# Designing a minibinder for ribosomal protein uL23

The target is the bacterial large ribosomal subunit protein uL23.

Target sequence: MKNVHDILIAPVITEKSNALIGEKIYTFRVASHANKPEIADAVEKVFKVKVKSVRTVTVVRKPRRVGVHSGYKPGWKKAYVKLTDDSKTIEFFEGMN

Starting binder: HFSFEEFLRLTEELLRENPDLSENLRKQIQYIIRFAREQGLDPEDLRTLYRFVRVMIEEYKNQ

Modelled complex:
Amino acid sequence: MKNVHDILIAPVITEKSNALIGEKIYTFRVASHANKPEIADAVEKVFKVKVKSVRTVTVVRKPRRVGVHSGYKPGWKKAYVKLTDDSKTIEFFEGMN
Amino acid sequence: HFSFEEFLRLTEELLRENPDLSENLRKQIQYIIRFAREQGLDPEDLRTLYRFVRVMIEEYKNQ
Repeated sequence: MKNVHDILIAPVITEKSNALIGEKIYTFRVASHANKPEIADAVEKVFKVKVKSVRTVTVVRKPRRVGVHSGYKPGWKKAYVKLTDDSKTIEFFEGMN
Repeated sequence: HFSFEEFLRLTEELLRENPDLSENLRKQIQYIIRFAREQGLDPEDLRTLYRFVRVMIEEYKNQ
């Protein structure tokens, strides 16, 4: 199944998200249709890590109705992915600022 | 299809097109390249990492 490729959109790399890395929490933009199990599976497969839990916040987009299409820009989610204590880290998140 | 060699070429091209990136960002992109090389990722995972690199650069430039 190709859903892993469609699930993870981008890392979220800010000073606040970087502070969460010490708790083994990594922040991602994910597809708006992705659910917690799909997000966990995608992170584990791509990064070869063990996920303990996932929390999501859905970003709501304002509707746009202009003529030609259904008018909405694609939505997205922010996912907070916590790894298990015995998992390896995702090194490229470290040192972001 | 999308191989590691194509991933590397495209990612190095992004680095050349953006010479002003911070040293931290350059190090993070190098870690992504190393991870991709060492893990033997399939094409779909490589596309995901390449997208990550593009977005990381775009967000850096827009801050």

Every structure and outcome here is computed rather than measured, with each effect judged by comparing predicted interfaces.

## 1. M56A

How does the M56A mutant stack up on predicted binding against the starting design, our first reference?

Prediction: Behind it.

The edit trims Met56, in the binder's third helix, from a long nonpolar side chain to a methyl group. Neither design can be placed reliably on the target, so no particular contact explains the decline. Met56 stays.

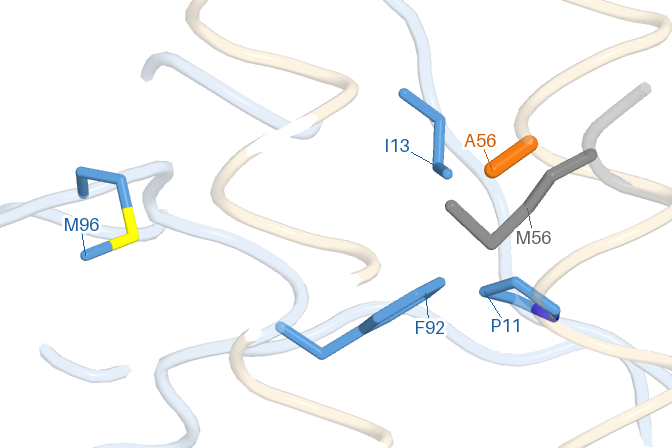
M56A near target Pro11, Ile13, Phe92 and Met96, with the old side chain in gray, the new one in orange and target residues in blue. Here and below, any dashes link polar atoms that lie close in one sampled model; the text counts only contacts that most of the models share.

## 2. R51F

If the binder carried R51F, would its predicted binding get stronger?

Prediction: No, it would weaken instead.

Also in the binder's third helix, a flexible, positively charged arginine becomes an aromatic ring. Losing the charge or adding nonpolar bulk could be responsible, but the binding geometry is uncertain both before and after. The reference keeps Arg51.

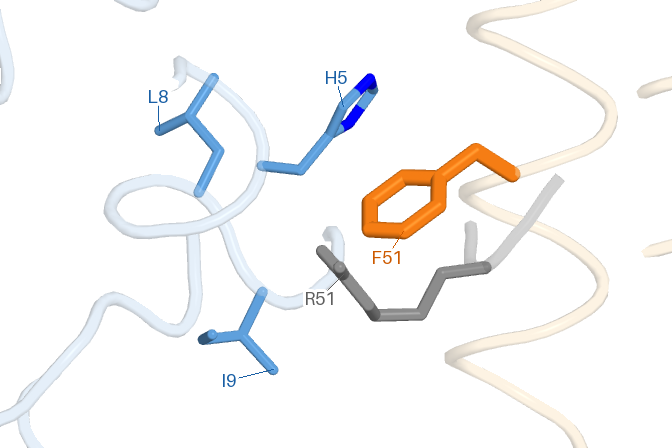
R51F shown with target His5, Leu8 and Ile9.

## 3. F35V

If we introduced F35V, should we expect the binder to improve?

Prediction: No, expect a decline.

Phe35 sits in the binder's second helix. Valine offers less surface, and its branching close to the backbone is a poorer match for a helix. Either could matter, though neither design docks clearly enough to tell. The edit is dropped.

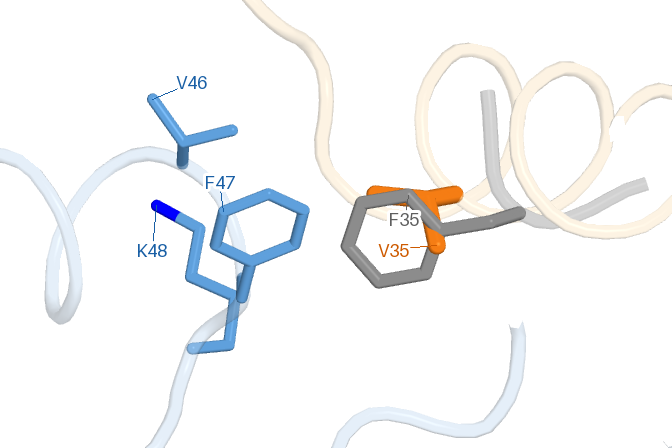
F35V shown with target Val46, Phe47 and Lys48.

## 4. T48V

Would the T48V mutant be expected to bind less well than the reference?

Prediction: No, it would bind better.

Threonine and valine have nearly the same shape, so this third-helix edit amounts to exchanging a hydroxyl for a methyl group. The binder, previously hard to place, now takes up a defined position with its Val48 against target His5 and Val46. That patch probably favors a fully nonpolar side chain, since burying a hydroxyl without a partner is costly. This mutant becomes the reference.

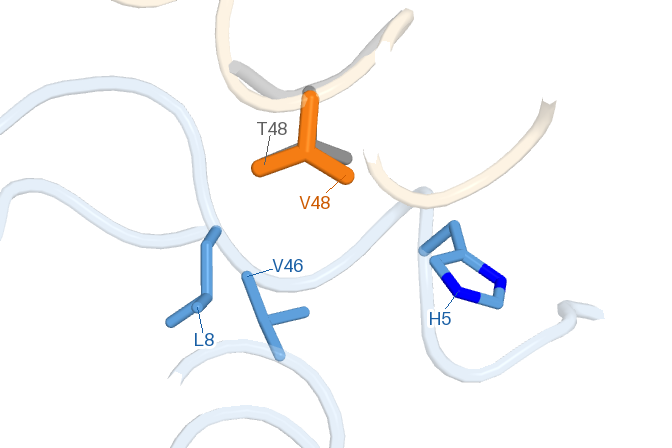
T48V beside target His5, Leu8 and Val46.

## 5. V48S

Does the V48S mutant hold on to the target more tightly in the model?

Prediction: Seemingly not; its grip loosens a great deal.

Serine puts a hydroxyl back at binder position 48 and offers even less nonpolar surface than threonine. Where valine rests against target His5 and Val46, serine leaves the binder without a dependable placement. Both polar residues trail valine, which supports the idea of a hydrophobic anchor here. Val48 stays.

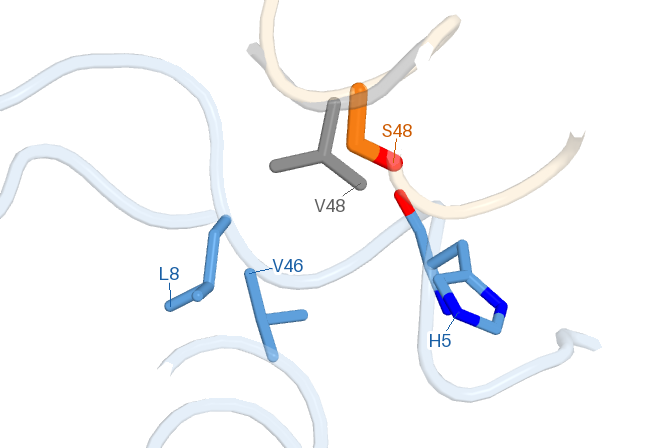
The V48S mutant laid onto the earlier design's pose, with target His5, Leu8 and Val46.

## 6. Y31M+D45T

True or false: the Y31M+D45T mutant is predicted to bind less tightly than the reference.

Prediction: False; it binds more tightly.

In the binder's second helix, Tyr31 touches target Phe92 and Gly95, while methionine keeps only Phe92. In its third helix, Thr45 preserves the aspartate's hydrogen bond to target His5 and contact with Val46, but gives up the salt bridge to target Lys48. Elsewhere, the backbone of binder Gln39 gains a hydrogen bond to that lysine, and binder Leu49 leaves target Phe47.

Both edited positions lose contacts, so the gain has no obvious explanation, and this comparison cannot assign it to either edit. Both enter the reference.

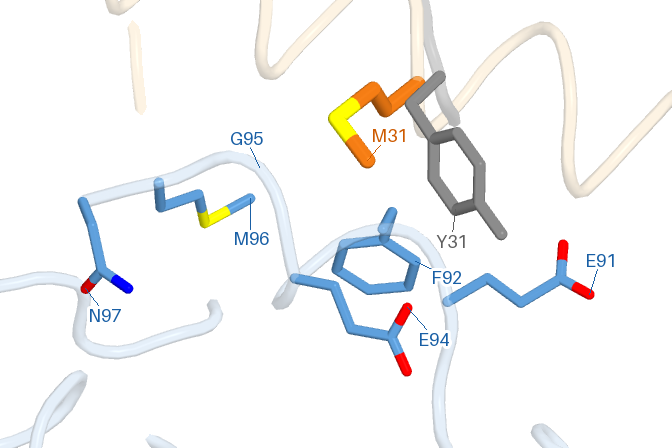
Y31M with target residues including Glu91, Phe92, Gly95 and Met96.

## 7. E38N

How does the E38N mutant compare with the reference on predicted binding?

Prediction: Roughly level.

Glu38, in the binder's second helix, lies near target Glu91, and both are negatively charged. Asparagine removes that pairing and forms no lasting contact of its own. Meanwhile, binder Gln39 loses its hydrogen bonds to target Lys48 and Lys88. The effects may cancel, or each may simply be small. The reference is unchanged.

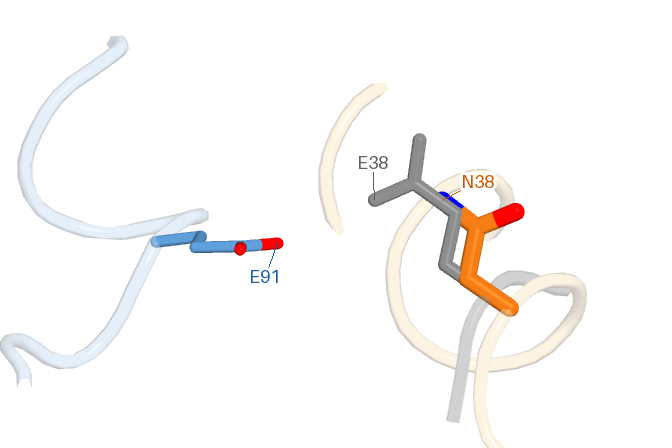
E38N shown with target Glu91.

## 8. E38D

If the binder carried E38D, would its modelled binding get stronger?

Prediction: No, binding would stay about the same.

Aspartate keeps the charge at binder position 38 on a shorter side chain, which no longer sits close to target Glu91. Binder Gln39 again loses its hydrogen bonds to target Lys48 and Lys88. With neutral and acidic replacements faring alike, this charge seems to matter little. Glu38 stays.

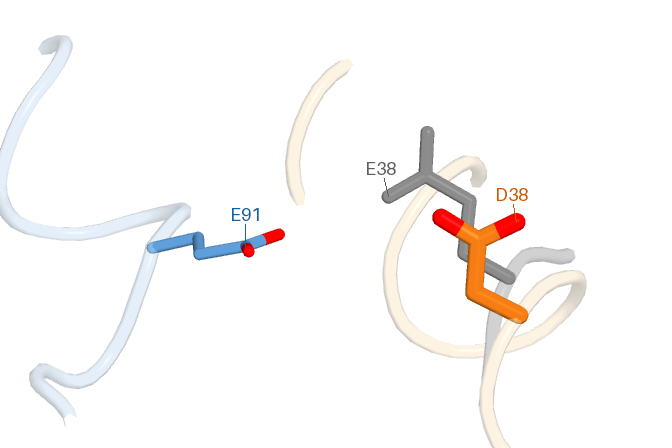
E38D shown with target Glu91.

## 9. E38M+F52V

Should we expect the binder to improve with E38M+F52V?

Prediction: No, expect a steep decline.

In the reference, Phe52 projects from the binder's third helix into a nonpolar patch formed by target Leu8, Ile9, Ala10, Pro11, Phe28, Phe47 and Phe92. With that ring reduced to valine, and methionine replacing the binder's charge near target Glu91, the complex no longer has a trustworthy arrangement. The lost ring is the likelier cause, given the earlier tolerance at position 38, but the edits are not separated here. Neither is kept.

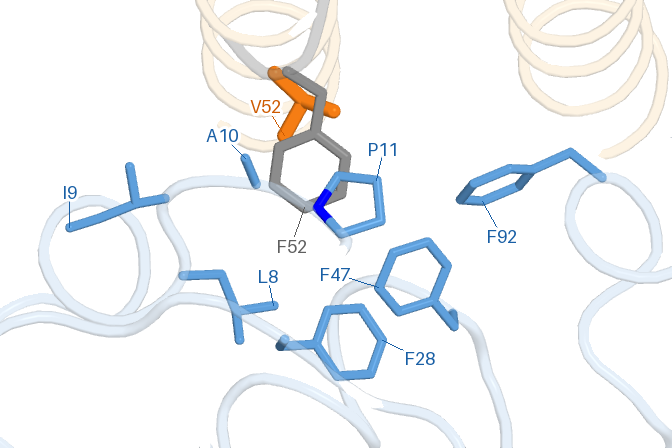
F52V among target Leu8, Ile9, Ala10, Pro11, Phe28, Phe47 and Phe92.

## 10. D42T

Is the D42T mutant predicted to bind less well than the reference?

Prediction: No, about as well.

Asp42 lies in the loop between the binder's second and third helices and only grazes target His5. Threonine makes no consistent contact, and binder Gln39 lets go of target Lys48 and Lys88. Those hydrogen bonds keep disappearing at no evident cost, suggesting that they contribute little. The reference retains Asp42.

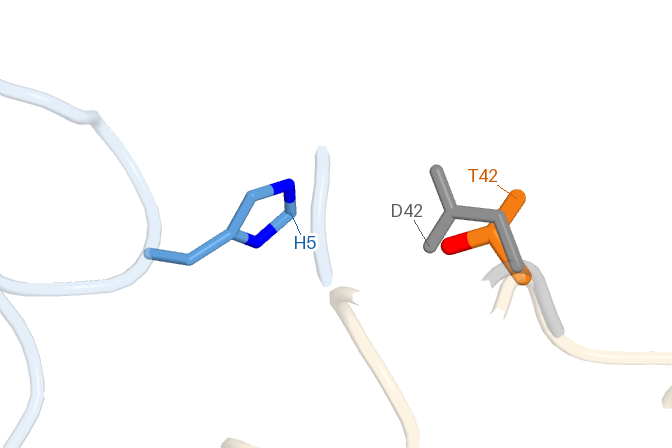
D42T shown with target His5.

## 11. L10R+M31A

In the model, does the L10R+M31A mutant hold the target more tightly?

Prediction: Seemingly not; its grip stays similar.

Position 10, in the binder's first helix, has no stable contact with the target as either leucine or arginine. At binder position 31, alanine still reaches target Phe92, as methionine does. Binder Gln39 once more loses its hydrogen bonds to the target lysines. Unless the edits offset each other, methionine's extra length appears to add little. Neither edit is carried forward.

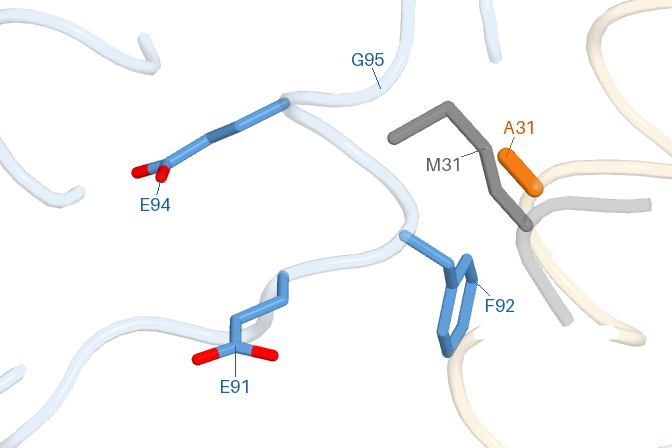
M31A with target Glu91, Phe92, Glu94 and Gly95.

## 12. M31Y

True or false: the M31Y mutant is expected to bind less tightly than the reference.

Prediction: False; it binds far more tightly.

Binder Met31 touches only target Phe92. The restored tyrosine lies across target Phe92, Gly95 and Met96 and hydrogen-bonds to the backbone of Glu91 and Phe92. A broad ring with a polar tip seems well suited to this mix of nonpolar surface and accessible backbone.

Its neighbors adjust too. Binder Gln28 leaves target Ile13 to hydrogen-bond with the backbone of target Met96, a residue that binder Ile32 now touches as well. Binder Phe35 trades target Phe47 for Glu91, and binder Glu38 is no longer near that glutamate.

This mutant becomes the reference. It differs from mutant 4 only by D45T, so the gain in mutant 6 probably comes from Thr45, in spite of Met31.

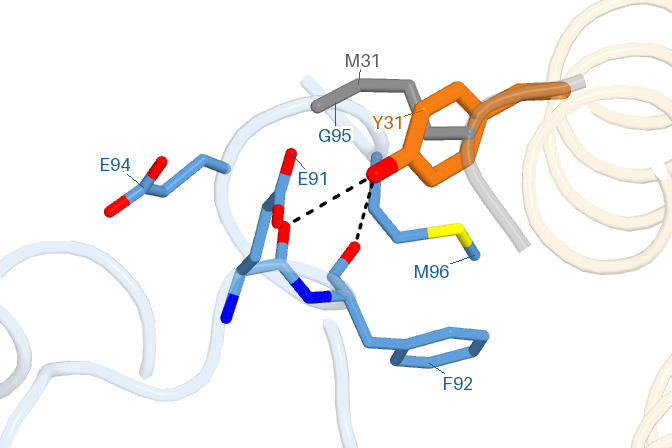
M31Y with target Glu91, Phe92, Glu94, Gly95 and Met96.

## 13. M56V

Where does the M56V mutant stand against the reference on predicted binding?

Prediction: Far behind it.

Binder Met56 spans target Pro11 and Met96, whereas valine reaches only Pro11. Binder Tyr31 and Ile32 also lose touch with target Met96, and new contacts with target Val46 and Phe47 do not compensate. Since alanine also fares worse at this position, methionine's reach is probably what helps hold target Met96 in the interface. Met56 stays.

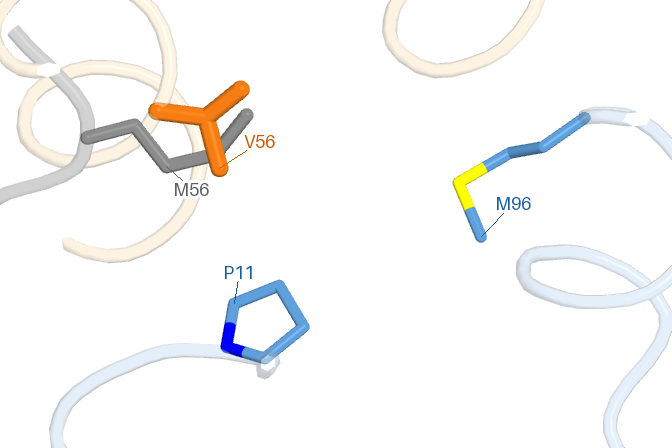
M56V with target Pro11 and Met96.

## 14. F52I+E59Y

If the binder carried F52I+E59Y, would its computed binding get stronger?

Prediction: No, it would weaken sharply instead.

At binder position 52, isoleucine keeps target Pro11 and picks up Phe47 and Phe93, but loses Leu8, Ile9, Ala10, Phe28 and Phe92. Farther along the third helix, binder Glu59 gives up its salt bridge with target Arg29, and the tyrosine replacing it leans on target Ile13 and Thr14. The whole binder shifts, and its Gln28 parts from target Met96. The missing ring, the missing charge pair or both could be to blame. Both edits are dropped.

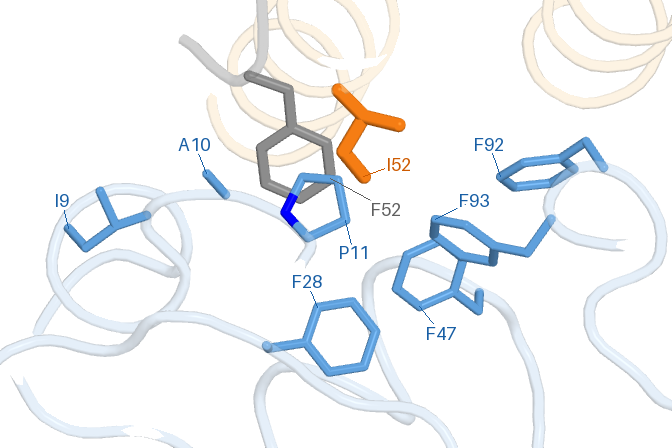
F52I among target Ile9, Ala10, Pro11, Phe28, Phe47, Phe92 and Phe93.

## 15. R51N

If we introduced R51N, should we expect an improvement?

Prediction: No, expect no meaningful change.

Binder Arg51 forms a salt bridge with target Asp6, hydrogen-bonds to the backbone of His5 and Leu8, and lies against Ile9. Asparagine merely brushes target His5 and Ile9. Nearby, binder Glu44 moves from target His5 to Val4, binder Val48 also meets Val4, and binder Arg47 reaches His5.

These new contacts may compensate, or the arginine's polar bonds may be worth little more than those it would make with water. The earlier decline with phenylalanine may therefore reflect the ring more than the lost charge. The reference keeps Arg51.

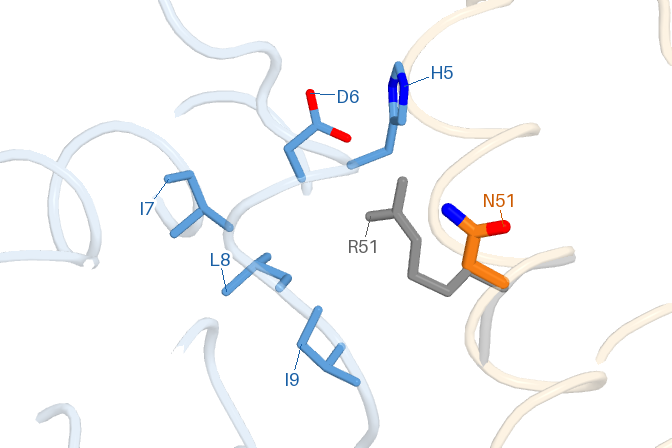
R51N alongside target His5, Asp6, Ile7, Leu8 and Ile9.

## 16. F35Y

Would the F35Y mutant be predicted to bind less well than the reference?

Prediction: No, it would bind better.

Tyrosine keeps the ring at binder position 35 and adds a hydroxyl. Both residues sit against target Glu91 and Phe92, so the contacts do not explain the gain. One possibility is that a polar tip suits the surroundings of the glutamate while the ring continues to cover Phe92. Tyr35 joins the reference.

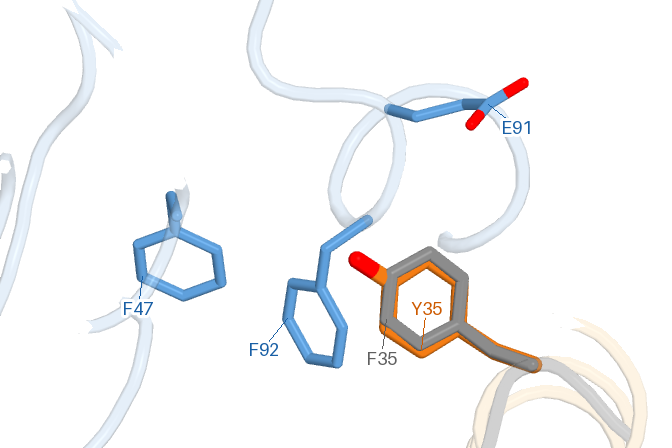
F35Y with target Phe47, Glu91 and Phe92.

## 17. F52M

Is the F52M mutant expected to hold on to the target more tightly?

Prediction: Seemingly not; its grip loosens greatly.

Here binder position 52 changes alone. Methionine retains target Leu8, Pro11 and Phe28 and adds Phe47, but loses Ile9, Ala10 and Phe92. Binder Gln28 and Tyr31 also lose their hydrogen bonds to the target backbone, and new ones from binder Tyr35 to the backbone of target Val46 and Phe47 do not make up the difference.

Being hydrophobic is apparently not enough. The patch seems to need phenylalanine's broad, rigid shape, which also fits the mutants containing valine and isoleucine here. Phe52 stays.

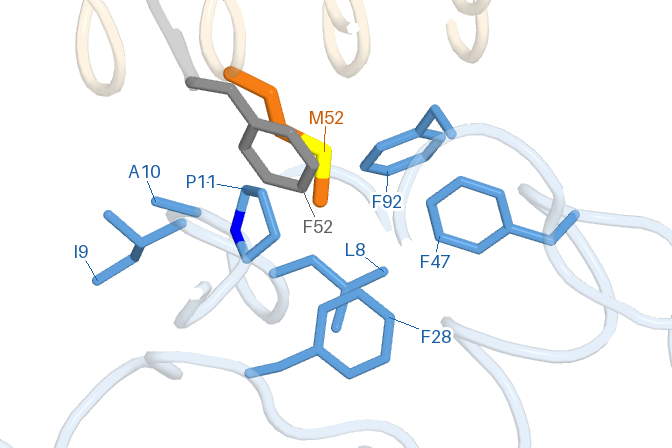
F52M among target Leu8, Ile9, Ala10, Pro11, Phe28, Phe47 and Phe92.

## 18. Y31W

True or false: in the model, the Y31W mutant binds less tightly than the reference.

Prediction: False; binding is roughly equal.

Like tyrosine, tryptophan at binder position 31 covers target Phe92, Gly95 and Met96 and hydrogen-bonds to the Phe92 backbone. The hydrogen bond to target Glu91 gives way to a packing contact. Another large aromatic with a hydrogen-bond donor can apparently do the same job. The reference retains Tyr31.

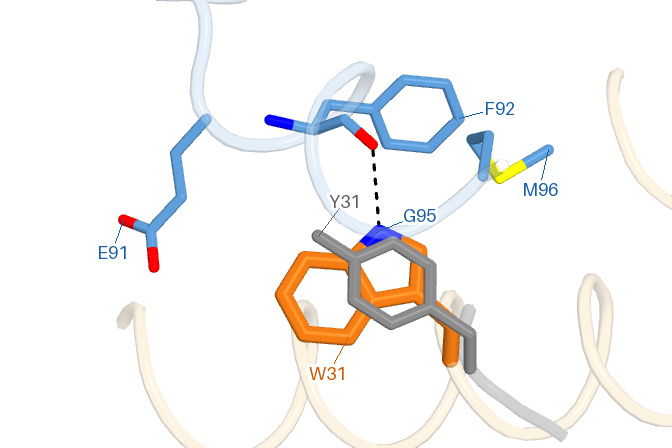
Y31W with target Glu91, Phe92, Gly95 and Met96.

## 19. Y31G

How does the Y31G mutant stack up against the reference on predicted binding?

Prediction: Far behind it.

Glycine removes the side chain at binder position 31, along with its hydrogen bonds, leaving only a glancing contact with target Phe92. Binder Gln28 loses its hydrogen bond to target Met96, and binder Met56 no longer touches that residue. New contacts with target Ile13, Val46 and Phe47 do not offset this. The ring probably helps organize this side of the interface, and glycine may also destabilize the helix. The edit is dropped.

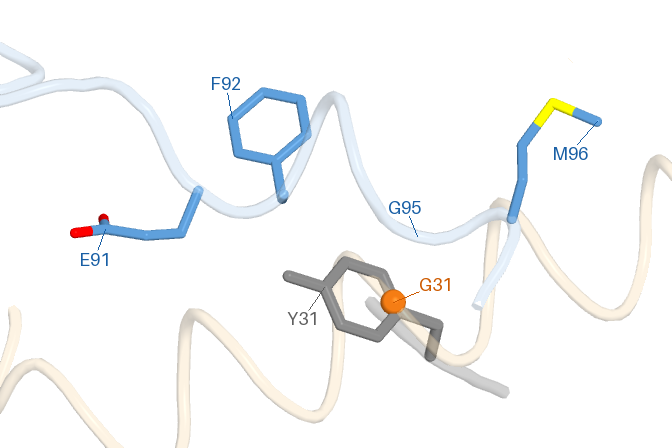
Y31G with target Glu91, Phe92, Gly95 and Met96.

## The final design

The best design is mutant 16, which carries F35Y+D45T+T48V relative to the start. It is predicted to bind far better than the starting design, and its interface is modelled with confidence.

Final binder: HFSFEEFLRLTEELLRENPDLSENLRKQIQYIIRYAREQGLDPETLRVLYRFVRVMIEEYKNQ

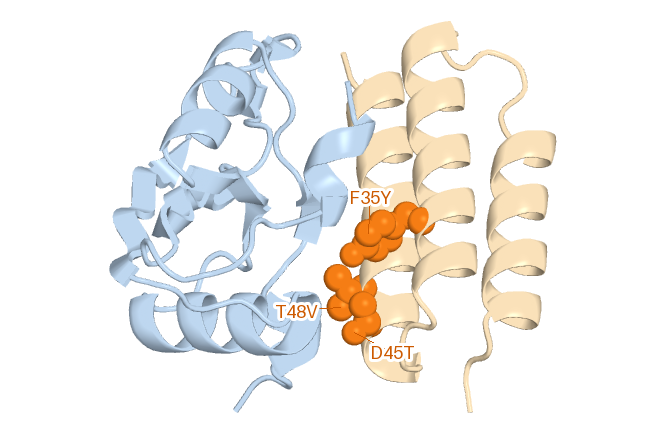
The whole final complex, with the target in pale blue, the binder in pale orange and the side chains that differ from the start as orange spheres.

## What uL23 wants from a binder

The predictions favor a largely nonpolar interface carried by the binder's second and third helices. At its center is Phe52, against target Leu8 through Pro11, Phe28 and Phe92. Flanking it are the binder's compact, nonpolar Val48, on target His5 and Val46, and its long Met56, spanning target Pro11 and Met96. Threonine is favored over aspartate at binder position 45, although the contacts do not show why.

On the second helix, the predictions favor aromatic rings with a polar group. Tyrosine or tryptophan at position 31 covers target Phe92, Gly95 and Met96 while hydrogen-bonding to the backbone, and tyrosine at position 35 sits on target Glu91 and Phe92.

Binder Gln28, Ile32, Leu49 and Val55 fill out the modelled interface, but their importance is untested, and the salt bridge from binder Glu59 to target Arg29 is never tested alone. There is some latitude elsewhere on the binder: position 38 accepts asparagine or aspartate, position 42 accepts threonine, and position 51 accepts asparagine despite losing a salt bridge.

The predictions argue against small polar residues at binder position 48, short side chains at 56, and any of the tested nonaromatic replacements at 52. They also disfavor giving up the ring at 31 and, on the evidence of the uncertainly docked starting design, valine at 35 or phenylalanine at 51.